The starting design was an 84-residue minibinder with three helices and a long, tyrosine-rich loop, set against a Marinospirillum protein annotated as MetA-pathway of phenol degradation. All structures and binding effects described here were computed, not measured.

Target, possibly one domain of the protein: MKLKKALAPLALAAAVALPMQASAMTHSISTDLVRLVDNNMDGGMFNLYWQGSLSRTTAIRAGYSTGDDLSILDVTFKGYVDRYHQGAFYEAGLTWWDGANDDDIGFMAALGYERTLAKHIVAGGSVQMVAGVDEQVAGVAETPFFMPSLFVTFAF

Starting binder: QNFLFSEGGFRFFFYLFFGYDYDYDYPYADLDNPEDFQAAYNVLKSMIDILKAMLAEGDFSDKEAFYIEAFIEFLEGILELMAQ

The two are predicted to dock like this:
């Protein structure tokens, strides 16, 4: 990873941290069960996603995944069709893939559905599309490529 | 036989996502409230400013810069919609 390029994820995290003092922001933490257990995803990847609300229907989402030879940083805008943590949603943003020998930045988009199942528990799934990440870095035959997601979320 | 792929498992998950009705309204920003609006605006503006600084200081390929610029334009569009 290039030195200046490697500092960008930290700078973006800091830019989100300043506004996080907003009293109305709902926070949630998620893990993607497909990335955790799929051997084709670098033998399974530990991952955590944060989501912070901007409005009744919009949020910023950021997540980090790491496996044996691959790390992924995702930063997206997330919009709901109906309301927060309830129903259909979309995501659009940047995805940063750091492989064994090289790294790359591309675009990530998703369409999905989630439901609030209990006061603090949300579950859902999506289909994610990744474009612009070099095939060798991502370990795929071609781009754009699609990944399923199935996630569990704790909202507080 | 795995519960997740059994008939009982399928019916349980189908109900959970399409039939189960739990109504909970999370605290969220009210964009008619000036403080909430400003906070949401500041989040998006901070992200945009950092992305622009990354482009100015970073050593990105033309392709990488294209995607970063596209996301900046997308976020700027969101700010415009918020402002009416």
């Amino acid at each position: 990873m290039k030195l200046k390029k490697a500092l960008a994820p930290l700078a973006l995290a800091a830019a989100v941290a300043l506004p996080m003092q907003a009293s109305a922001m709902t926070h949630s933490i998620s893990t993607d069960l497909v990335r955790l257990v799929d051997n084709n995803m670098d033998g399974g990847m530990f991952n955590l996603y944060w989501q912070g609300s901007l409005s009744r229907t919009t949020a910023i989402r950021a997540g980090y995944s790491t496996g044996d030879d691959l790390s992924i940083l995702d930063v997206t805008f997330k919009g709901y069709v109906d309301r927060y943590h309830q129903g259909a949603f979309y995501e659009a943003g940047l995805t940063w893939w750091d492989g064994a020998n090289d790294d790359d930045i591309g675009f990530m988009a998703a369409l999905g559905y989630e439901r609030t199942l209990a006061k603090h528990i949300v579950a859902g799934g999506s289909v994610q599309m990744v474009a612009g990440v070099d095939e060798q870095v991502a370990g795929v035959a071609e781009t754009p490529f699609f990944m399923p997601s199935l996630f569990v979320t704790f909202a507080f | 036989q795995n519960f997740l792929f059994s008939e009982g498992g399928f019916r349980f998950f189908f109900y959970l996502f399409f039939g189960y009705d739990y109504d909970y309204d999370y605290p969220y920003a009210d964009l008619d409230n000036p403080e909430d609006f400003q906070a949401a605006y500041n989040v998006l503006k901070s992200m945009i400013d950092i992305l622009k600084a990354m482009l100015a200081e970073g050593d990105f390929s033309d392709k990488e810069a294209f995607y970063i610029e596209a996301f900046i334009e997308f976020l700027e569009g969101i700010l415009e919609l918020m402002a009416q």

The binder's first helix touched target strand residues Tyr113 and Ala123, and the long loop ran past target Arg115 to Lys119. Its second helix lay between a hydrophobic target helix and the strand carrying target Leu54. Its third helix covered a strand surface around target Phe77, Leu94 and Phe107.

## Round 1: K63L and F71V

K63L with F71V was instructive, because it was predicted to impair binding. In the third helix, Lys63 had formed a salt bridge with target Asp104, while Phe71 covered target Thr76, Gly93 and Leu94. The variant could not be placed reliably, so the lost charge and lost ring were only possible causes. The starting design remained the incumbent, the best so far.

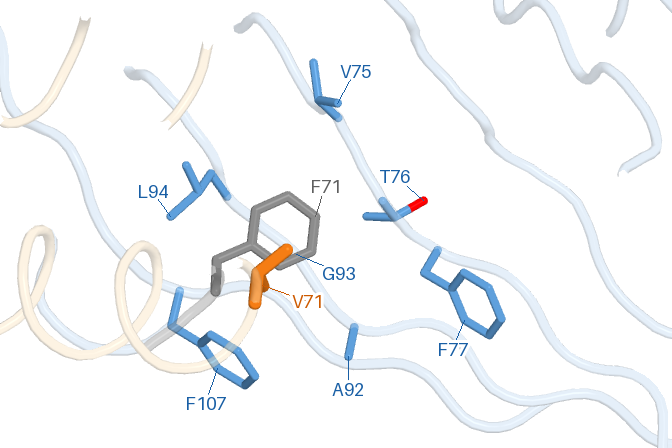
F71V overlaid on the earlier pose near target Thr76, Gly93 and Leu94, with the old side chain gray, the new one orange and target residues blue. The close-ups each come from a single predicted structure, whose polar contacts are dashed; the text counts only contacts that most of the models share.

## Round 2: Y22D and G77D

The Y22D and G77D variant kept roughly the same predicted affinity. Loop residue Tyr22 had lain along target Thr116 to Lys119, whereas aspartate only grazed target Arg83. Binder position 77, in the third helix, made no lasting contact either way. The contacts did not explain why losing the tyrosine cost so little, and neither mutation was kept.

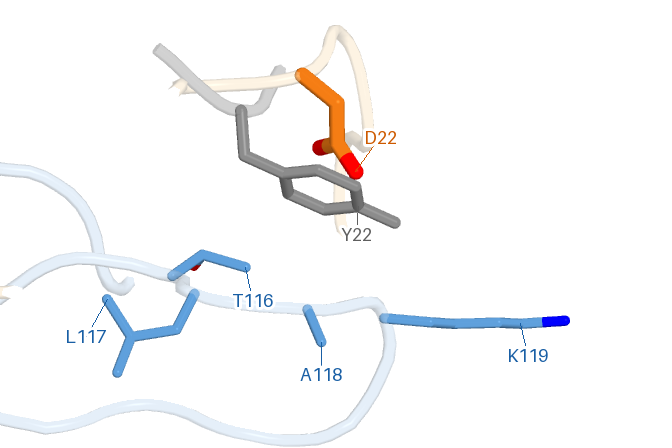
Y22D beside target Thr116, Leu117, Ala118 and Lys119.

## Round 3: L44A

Once L44A was made, the binder was expected to grip the target more loosely than the incumbent. Leu44, in the second helix, had rested against target Leu54. The variant had no dependable placement, but alanine was plausibly too short to preserve that hydrophobic contact. Leucine stayed.

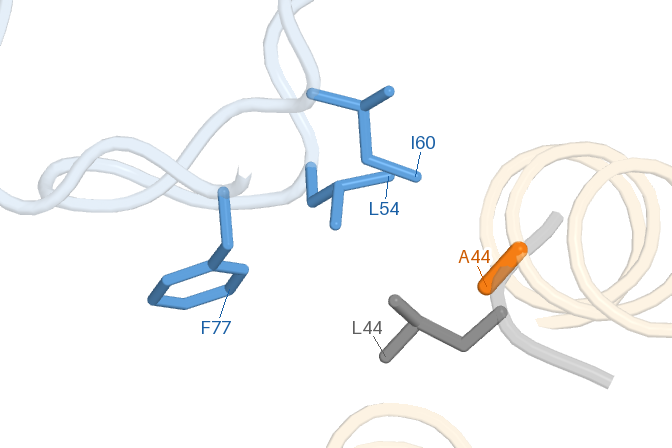
L44A near target Leu54, Ile60 and Phe77.

## Round 4: V43I and S46T

V43I with S46T was worth a look, because it left predicted binding about where it was. In the second helix, Ile43 met target Pro19 and Leu54 as valine had, and Thr46 brushed target Ala15 as serine had. The added methyl groups apparently found little more to bury, and the incumbent stood.

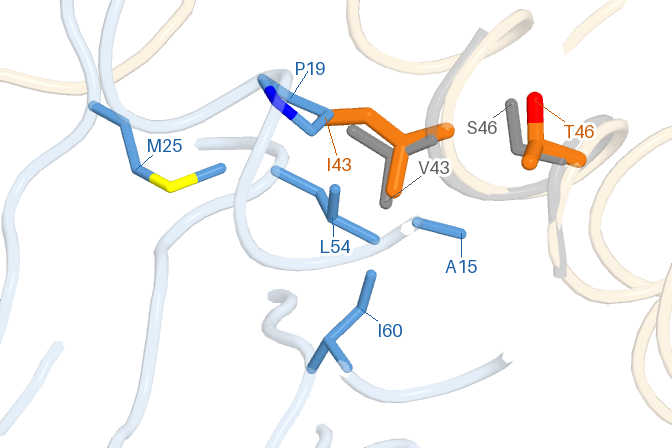
V43I and S46T near target Ala15, Pro19 and Leu54.

## Round 5: F17L and Y20F

The F17L and Y20F variant roughly held its computed affinity. In the first helix, Leu17 traded the old ring's contacts with target Tyr113 and Ala123 for target Gly124. Loop residue Phe20 still touched target Leu117 and bonded to target Arg115 through its backbone, suggesting that the tyrosine hydroxyl was dispensable. Neither mutation was carried forward.

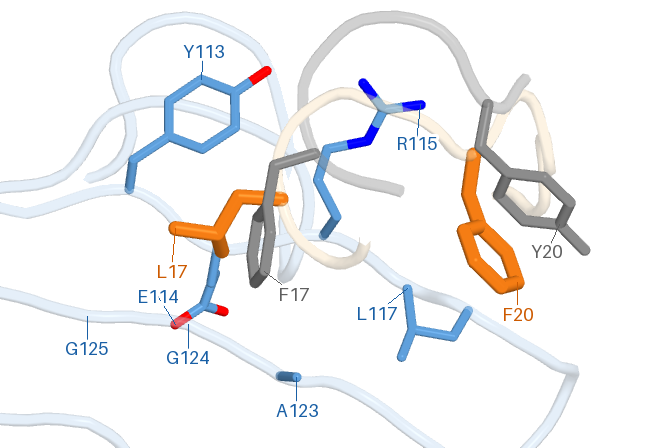
F17L and Y20F among target Tyr113, Arg115, Leu117, Ala123 and Gly124.

## Round 6: A40V and F74H

With A40V and F74H in place, the binder was predicted to grip more tightly than the incumbent. Phe74, in the third helix, had leaned on target Phe77 and Ala92; histidine, a ring with polar nitrogens, instead hydrogen-bonded to target Tyr90. In the second helix, Val40 touched target Leu54 more lightly than alanine had. The binder also moved, bringing its Phe12 and Phe13 onto target Leu150. The new hydrogen bond may have helped, but neither mutation was tested alone. Both entered the incumbent.

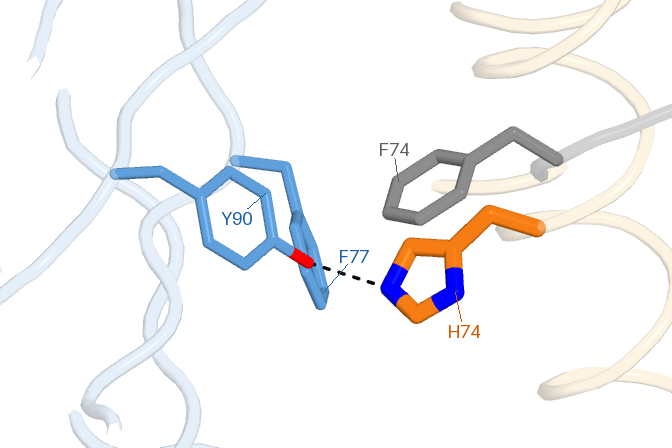
F74H with target Phe77 and Tyr90, the old binder overlaid on the new pose.

## Round 7: G19Q and I50E

G19Q with I50E merited attention, because it weakened modelled binding. Loop residue Gly19 had made a backbone hydrogen bond to target Arg115, which glutamine lost. In the second helix, Ile50 had met target Leu12 and Leu94, while Glu50 sat against target Ala15 in an altered pose. A charge is probably costly on so nonpolar a surface, although either mutation could have been responsible. Both were dropped.

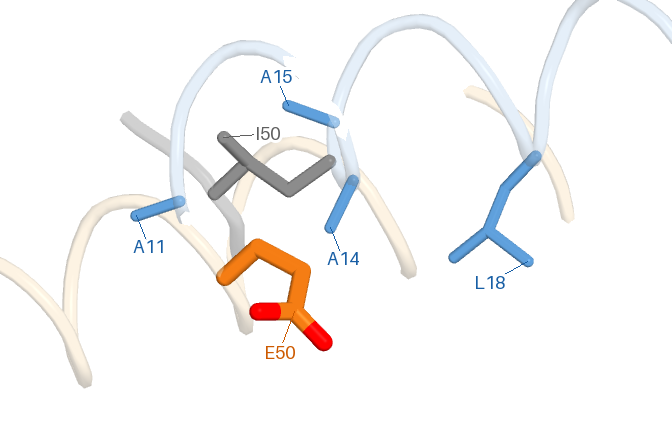
I50E near target Ala11, Ala14, Ala15 and Leu18, the old binder overlaid on the new pose.

## Round 8: A39Q and E64K

The A39Q and E64K variant lost a great deal of predicted affinity. Ala39, in the second helix, had touched target Leu18, and Glu64, in the third, had touched target Ala131. No trustworthy bound arrangement emerged, and the effects of added bulk and reversed charge could not be separated. The incumbent was unchanged.

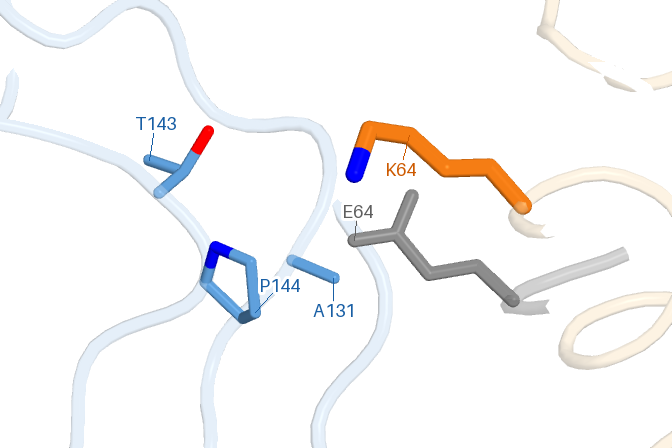
E64K overlaid on the earlier pose near target Ala131, Thr143 and Pro144.

## Round 9: F13Y

Once F13Y was made, the modelled grip was looser than the incumbent's. This first-helix ring still reached target Leu150, but the binder repositioned: its Phe12 left that leucine, and its Ala29 lost a backbone hydrogen bond with target Ser53. The added hydroxyl may have been awkward in hydrophobic surroundings. Phenylalanine was retained.

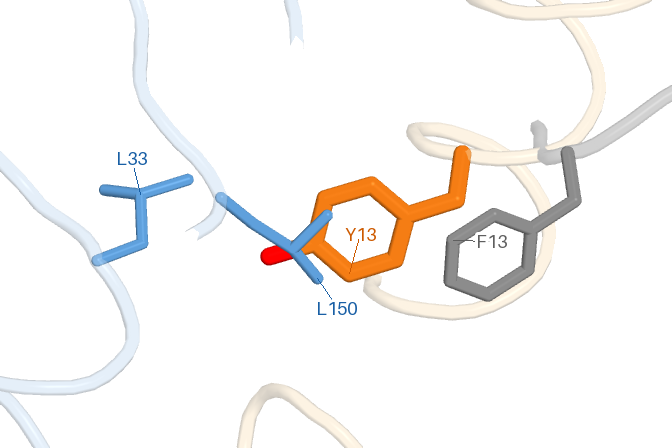
F13Y beside target Leu33 and Leu150.

## Round 10: I78V

I78V was instructive, because it was predicted to improve binding. Near the end of the third helix, valine rested on target Phe77 just as isoleucine had. The shorter side chain may have fitted more comfortably, but no new contact appeared to explain the gain. I78V joined A40V and F74H in the incumbent.

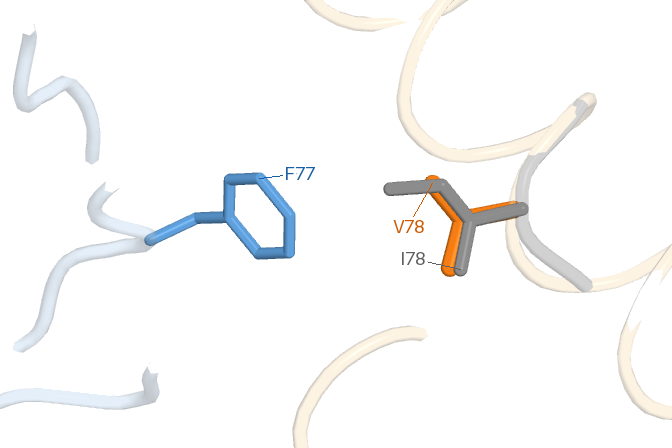
I78V against target Phe77.

## Round 11: A39Q

The A39Q variant lost predicted affinity sharply. Binder Ala39 had nestled against target Leu18 and Pro19, whereas glutamine hydrogen-bonded to target Ser23. The binder moved, and its loop residues Tyr28 and Ala29 lost their hold around target Ser53. This mutation alone was enough for a large loss, probably because a long polar side chain did not fit where a methyl group had. It was discarded.

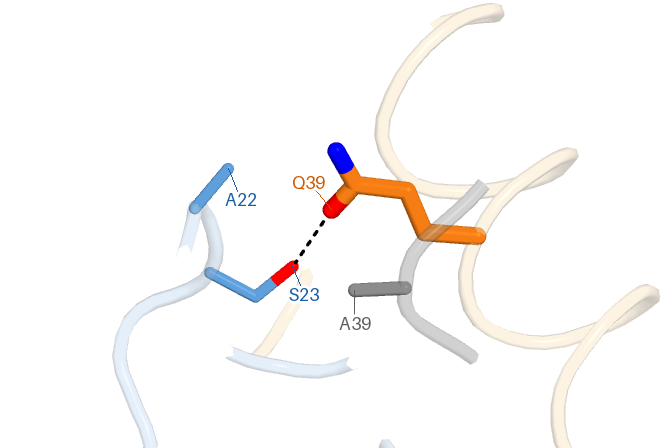
A39Q near target Ala22 and Ser23, the old binder overlaid on the new pose.

## Round 12: D25E and A29P

After D25E and A29P, both in the long loop, the binder was expected to hold on more loosely than the incumbent. Glu25 formed salt bridges with target Arg56 and Arg83, where the shorter aspartate had made no stable contact. Ala29 had touched target Met25 and paired with the backbone of target Ser53; proline, which has no amide hydrogen to donate, lay against target Leu54 instead. Despite the new salt bridges, the pair was set aside.

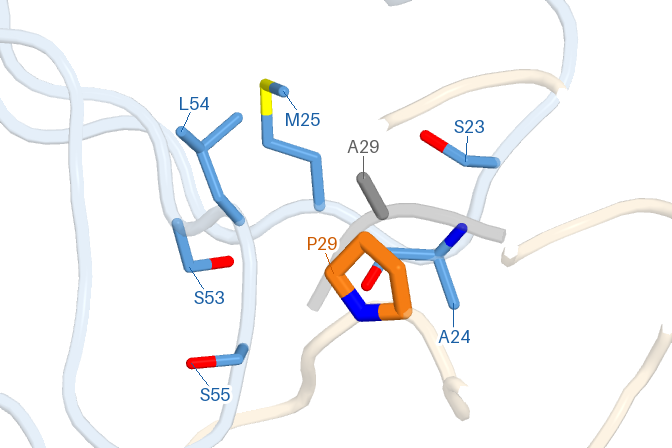
A29P near target Met25, Ser53 and Leu54.

## Round 13: G19E and A39Q

G19E with A39Q was worth a look, because it severely impaired computed binding. Binder Glu19 lost glycine's backbone bond to target Arg115, and binder Gln39 left target Leu18 and Pro19 to skim target Ala22 to Ala24. The pose changed again. Since A39Q had caused a large loss by itself, the part played by G19E was unclear. Neither was kept.

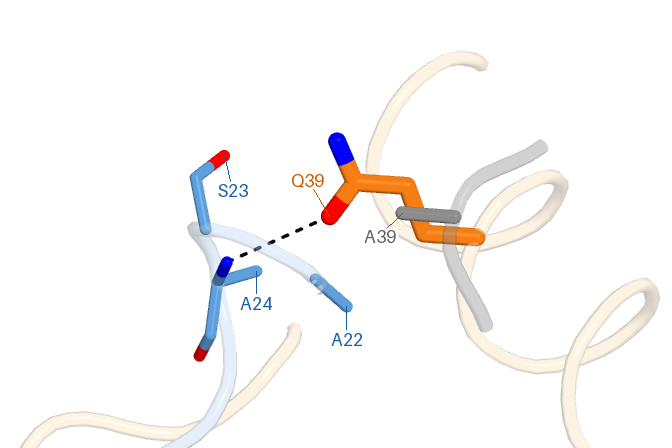
A39Q near target Ala22, Ser23 and Ala24, the old binder overlaid on the new pose.

## Round 14: A29P and E64K

The A29P and E64K variant suffered a large drop in predicted affinity. Binder Pro29 again gave up the bond with target Ser53, and neighbouring Tyr28 left target Ser53 and Leu54. Binder Lys64 exchanged contact with target Ala131 for a salt bridge with target Asp104. The disturbed loop was one possible cause, but the charge reversal could also have contributed. The incumbent stayed.

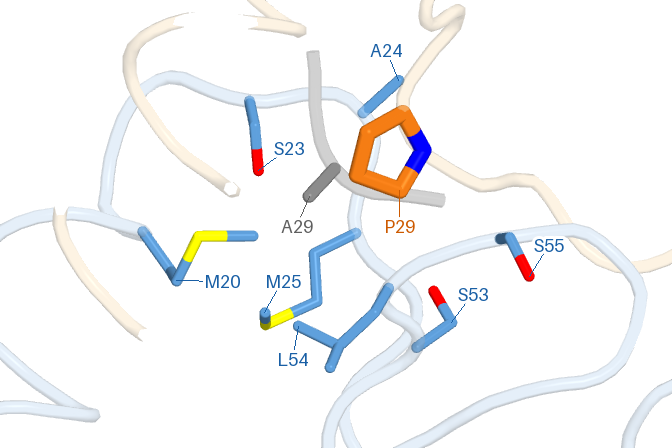
A29P among target Ala24, Met25, Ser53 and Leu54.

## Round 15: P27V and V43M

Once P27V and V43M were made, the binder was predicted to grip more tightly than the incumbent. In the loop, Val27 preserved backbone hydrogen bonds with target Thr26 and Ser53 while adding contact with target Ala24 and Met25. In the second helix, Val43 had met target Ala15, Val16, Pro19 and Ile60; the longer, flexible methionine met target Leu18, Pro19 and Met25.

As the binder resettled, its Leu44 returned to target Leu54. Better hydrophobic packing around target Met25 was a plausible explanation, though neither mutation could be credited alone. Both were carried forward.

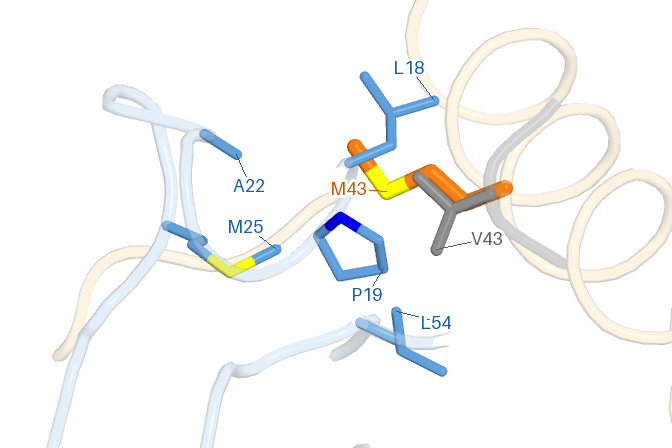
V43M near target Leu18, Pro19 and Met25, the old binder overlaid on the new pose.

## Round 16: A29P and E64K

A29P with E64K merited another look, because it greatly weakened modelled binding in the new incumbent too. Binder Ala29 now only skimmed target Leu54 to Arg56, and proline pressed against target Ala24 and Leu54. Binder Glu64 had paired with target Lys5 while lying near the like-charged target Asp104; lysine bridged to that aspartate instead. The exchange looked reasonable locally, so these contacts did not explain the loss. Both mutations were dropped.

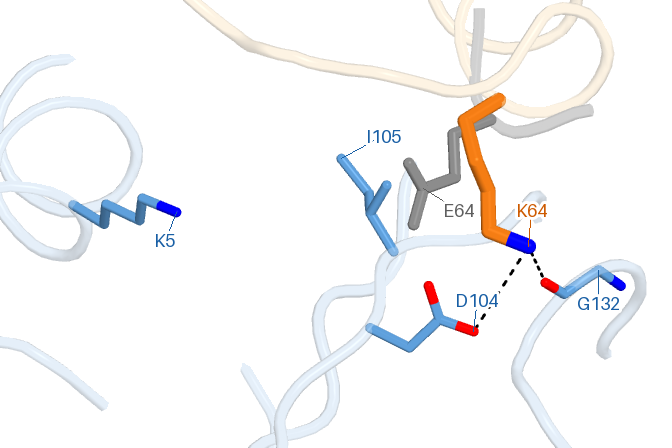
E64K among target Lys5, Asp104, Ile105 and Gly132.

## Round 17: A29P

The A29P variant lost much of the incumbent's predicted affinity. Proline turned a glancing contact with target Leu54 into a close one, while binder Leu44 lost its contact there. Binder Ala29 already lacked the bond with target Ser53, so losing that bond could not be the general explanation. More likely, proline's rigid ring constrained the loop or crowded this site. Alanine was kept.

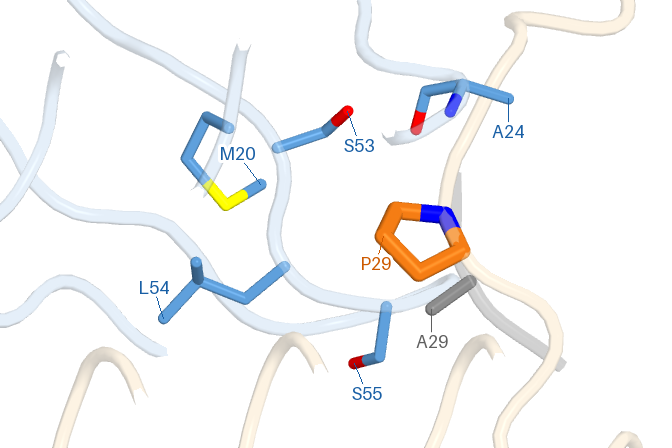
A29P near target Ala24, Ser53, Leu54 and Ser55.

## The final design and what the target favored

The best design came from round 15 and carried P27V, A40V, V43M, F74H and I78V. It was predicted to bind far better than the starting design, with a confidently modelled interface.

Final binder: QNFLFSEGGFRFFFYLFFGYDYDYDYVYADLDNPEDFQAVYNMLKSMIDILKAMLAEGDFSDKEAFYIEAFIEHLEGVLELMAQ

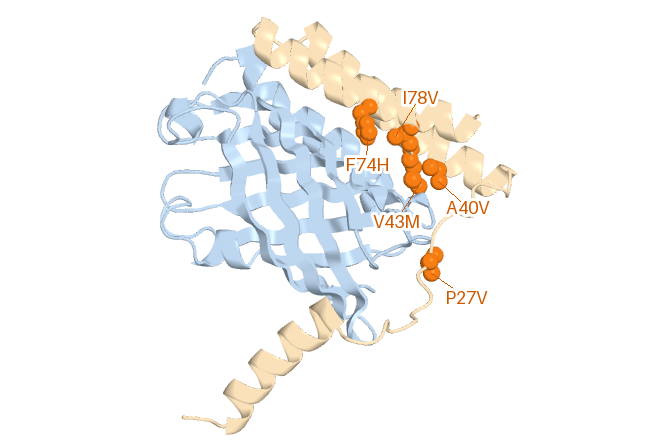
The whole final complex, with the target pale blue, the binder pale orange and the side chains changed from the start as orange spheres.

The predictions favored a broad hydrophobic interface supported by loop hydrogen bonds. In the binder's loop, Tyr26 bonded to target Thr116, the backbones of Gly19 and Tyr20 held target Arg115, and Val27 combined backbone pairing with nonpolar contact. The second helix did best with small Ala39 and nonpolar Val40, Met43, Leu44 and Ile50. The third did best with aromatic Phe71 over target Gly93, hydrogen-bonding His74 beside target Tyr90, and compact Val78 on target Phe77. Several of these preferences rested on paired mutations.

In the binder, the predictions argued most clearly against proline at 29 and glutamine at 39, followed by alanine at 44 and tyrosine at 13. Replacing Gly19, charging position 50 and reversing the charge at 64 were also suspect, though never tested alone. A new salt bridge or hydrogen bond was not enough to earn a predicted gain, and had to be weighed against the packing and loop contacts lost with it.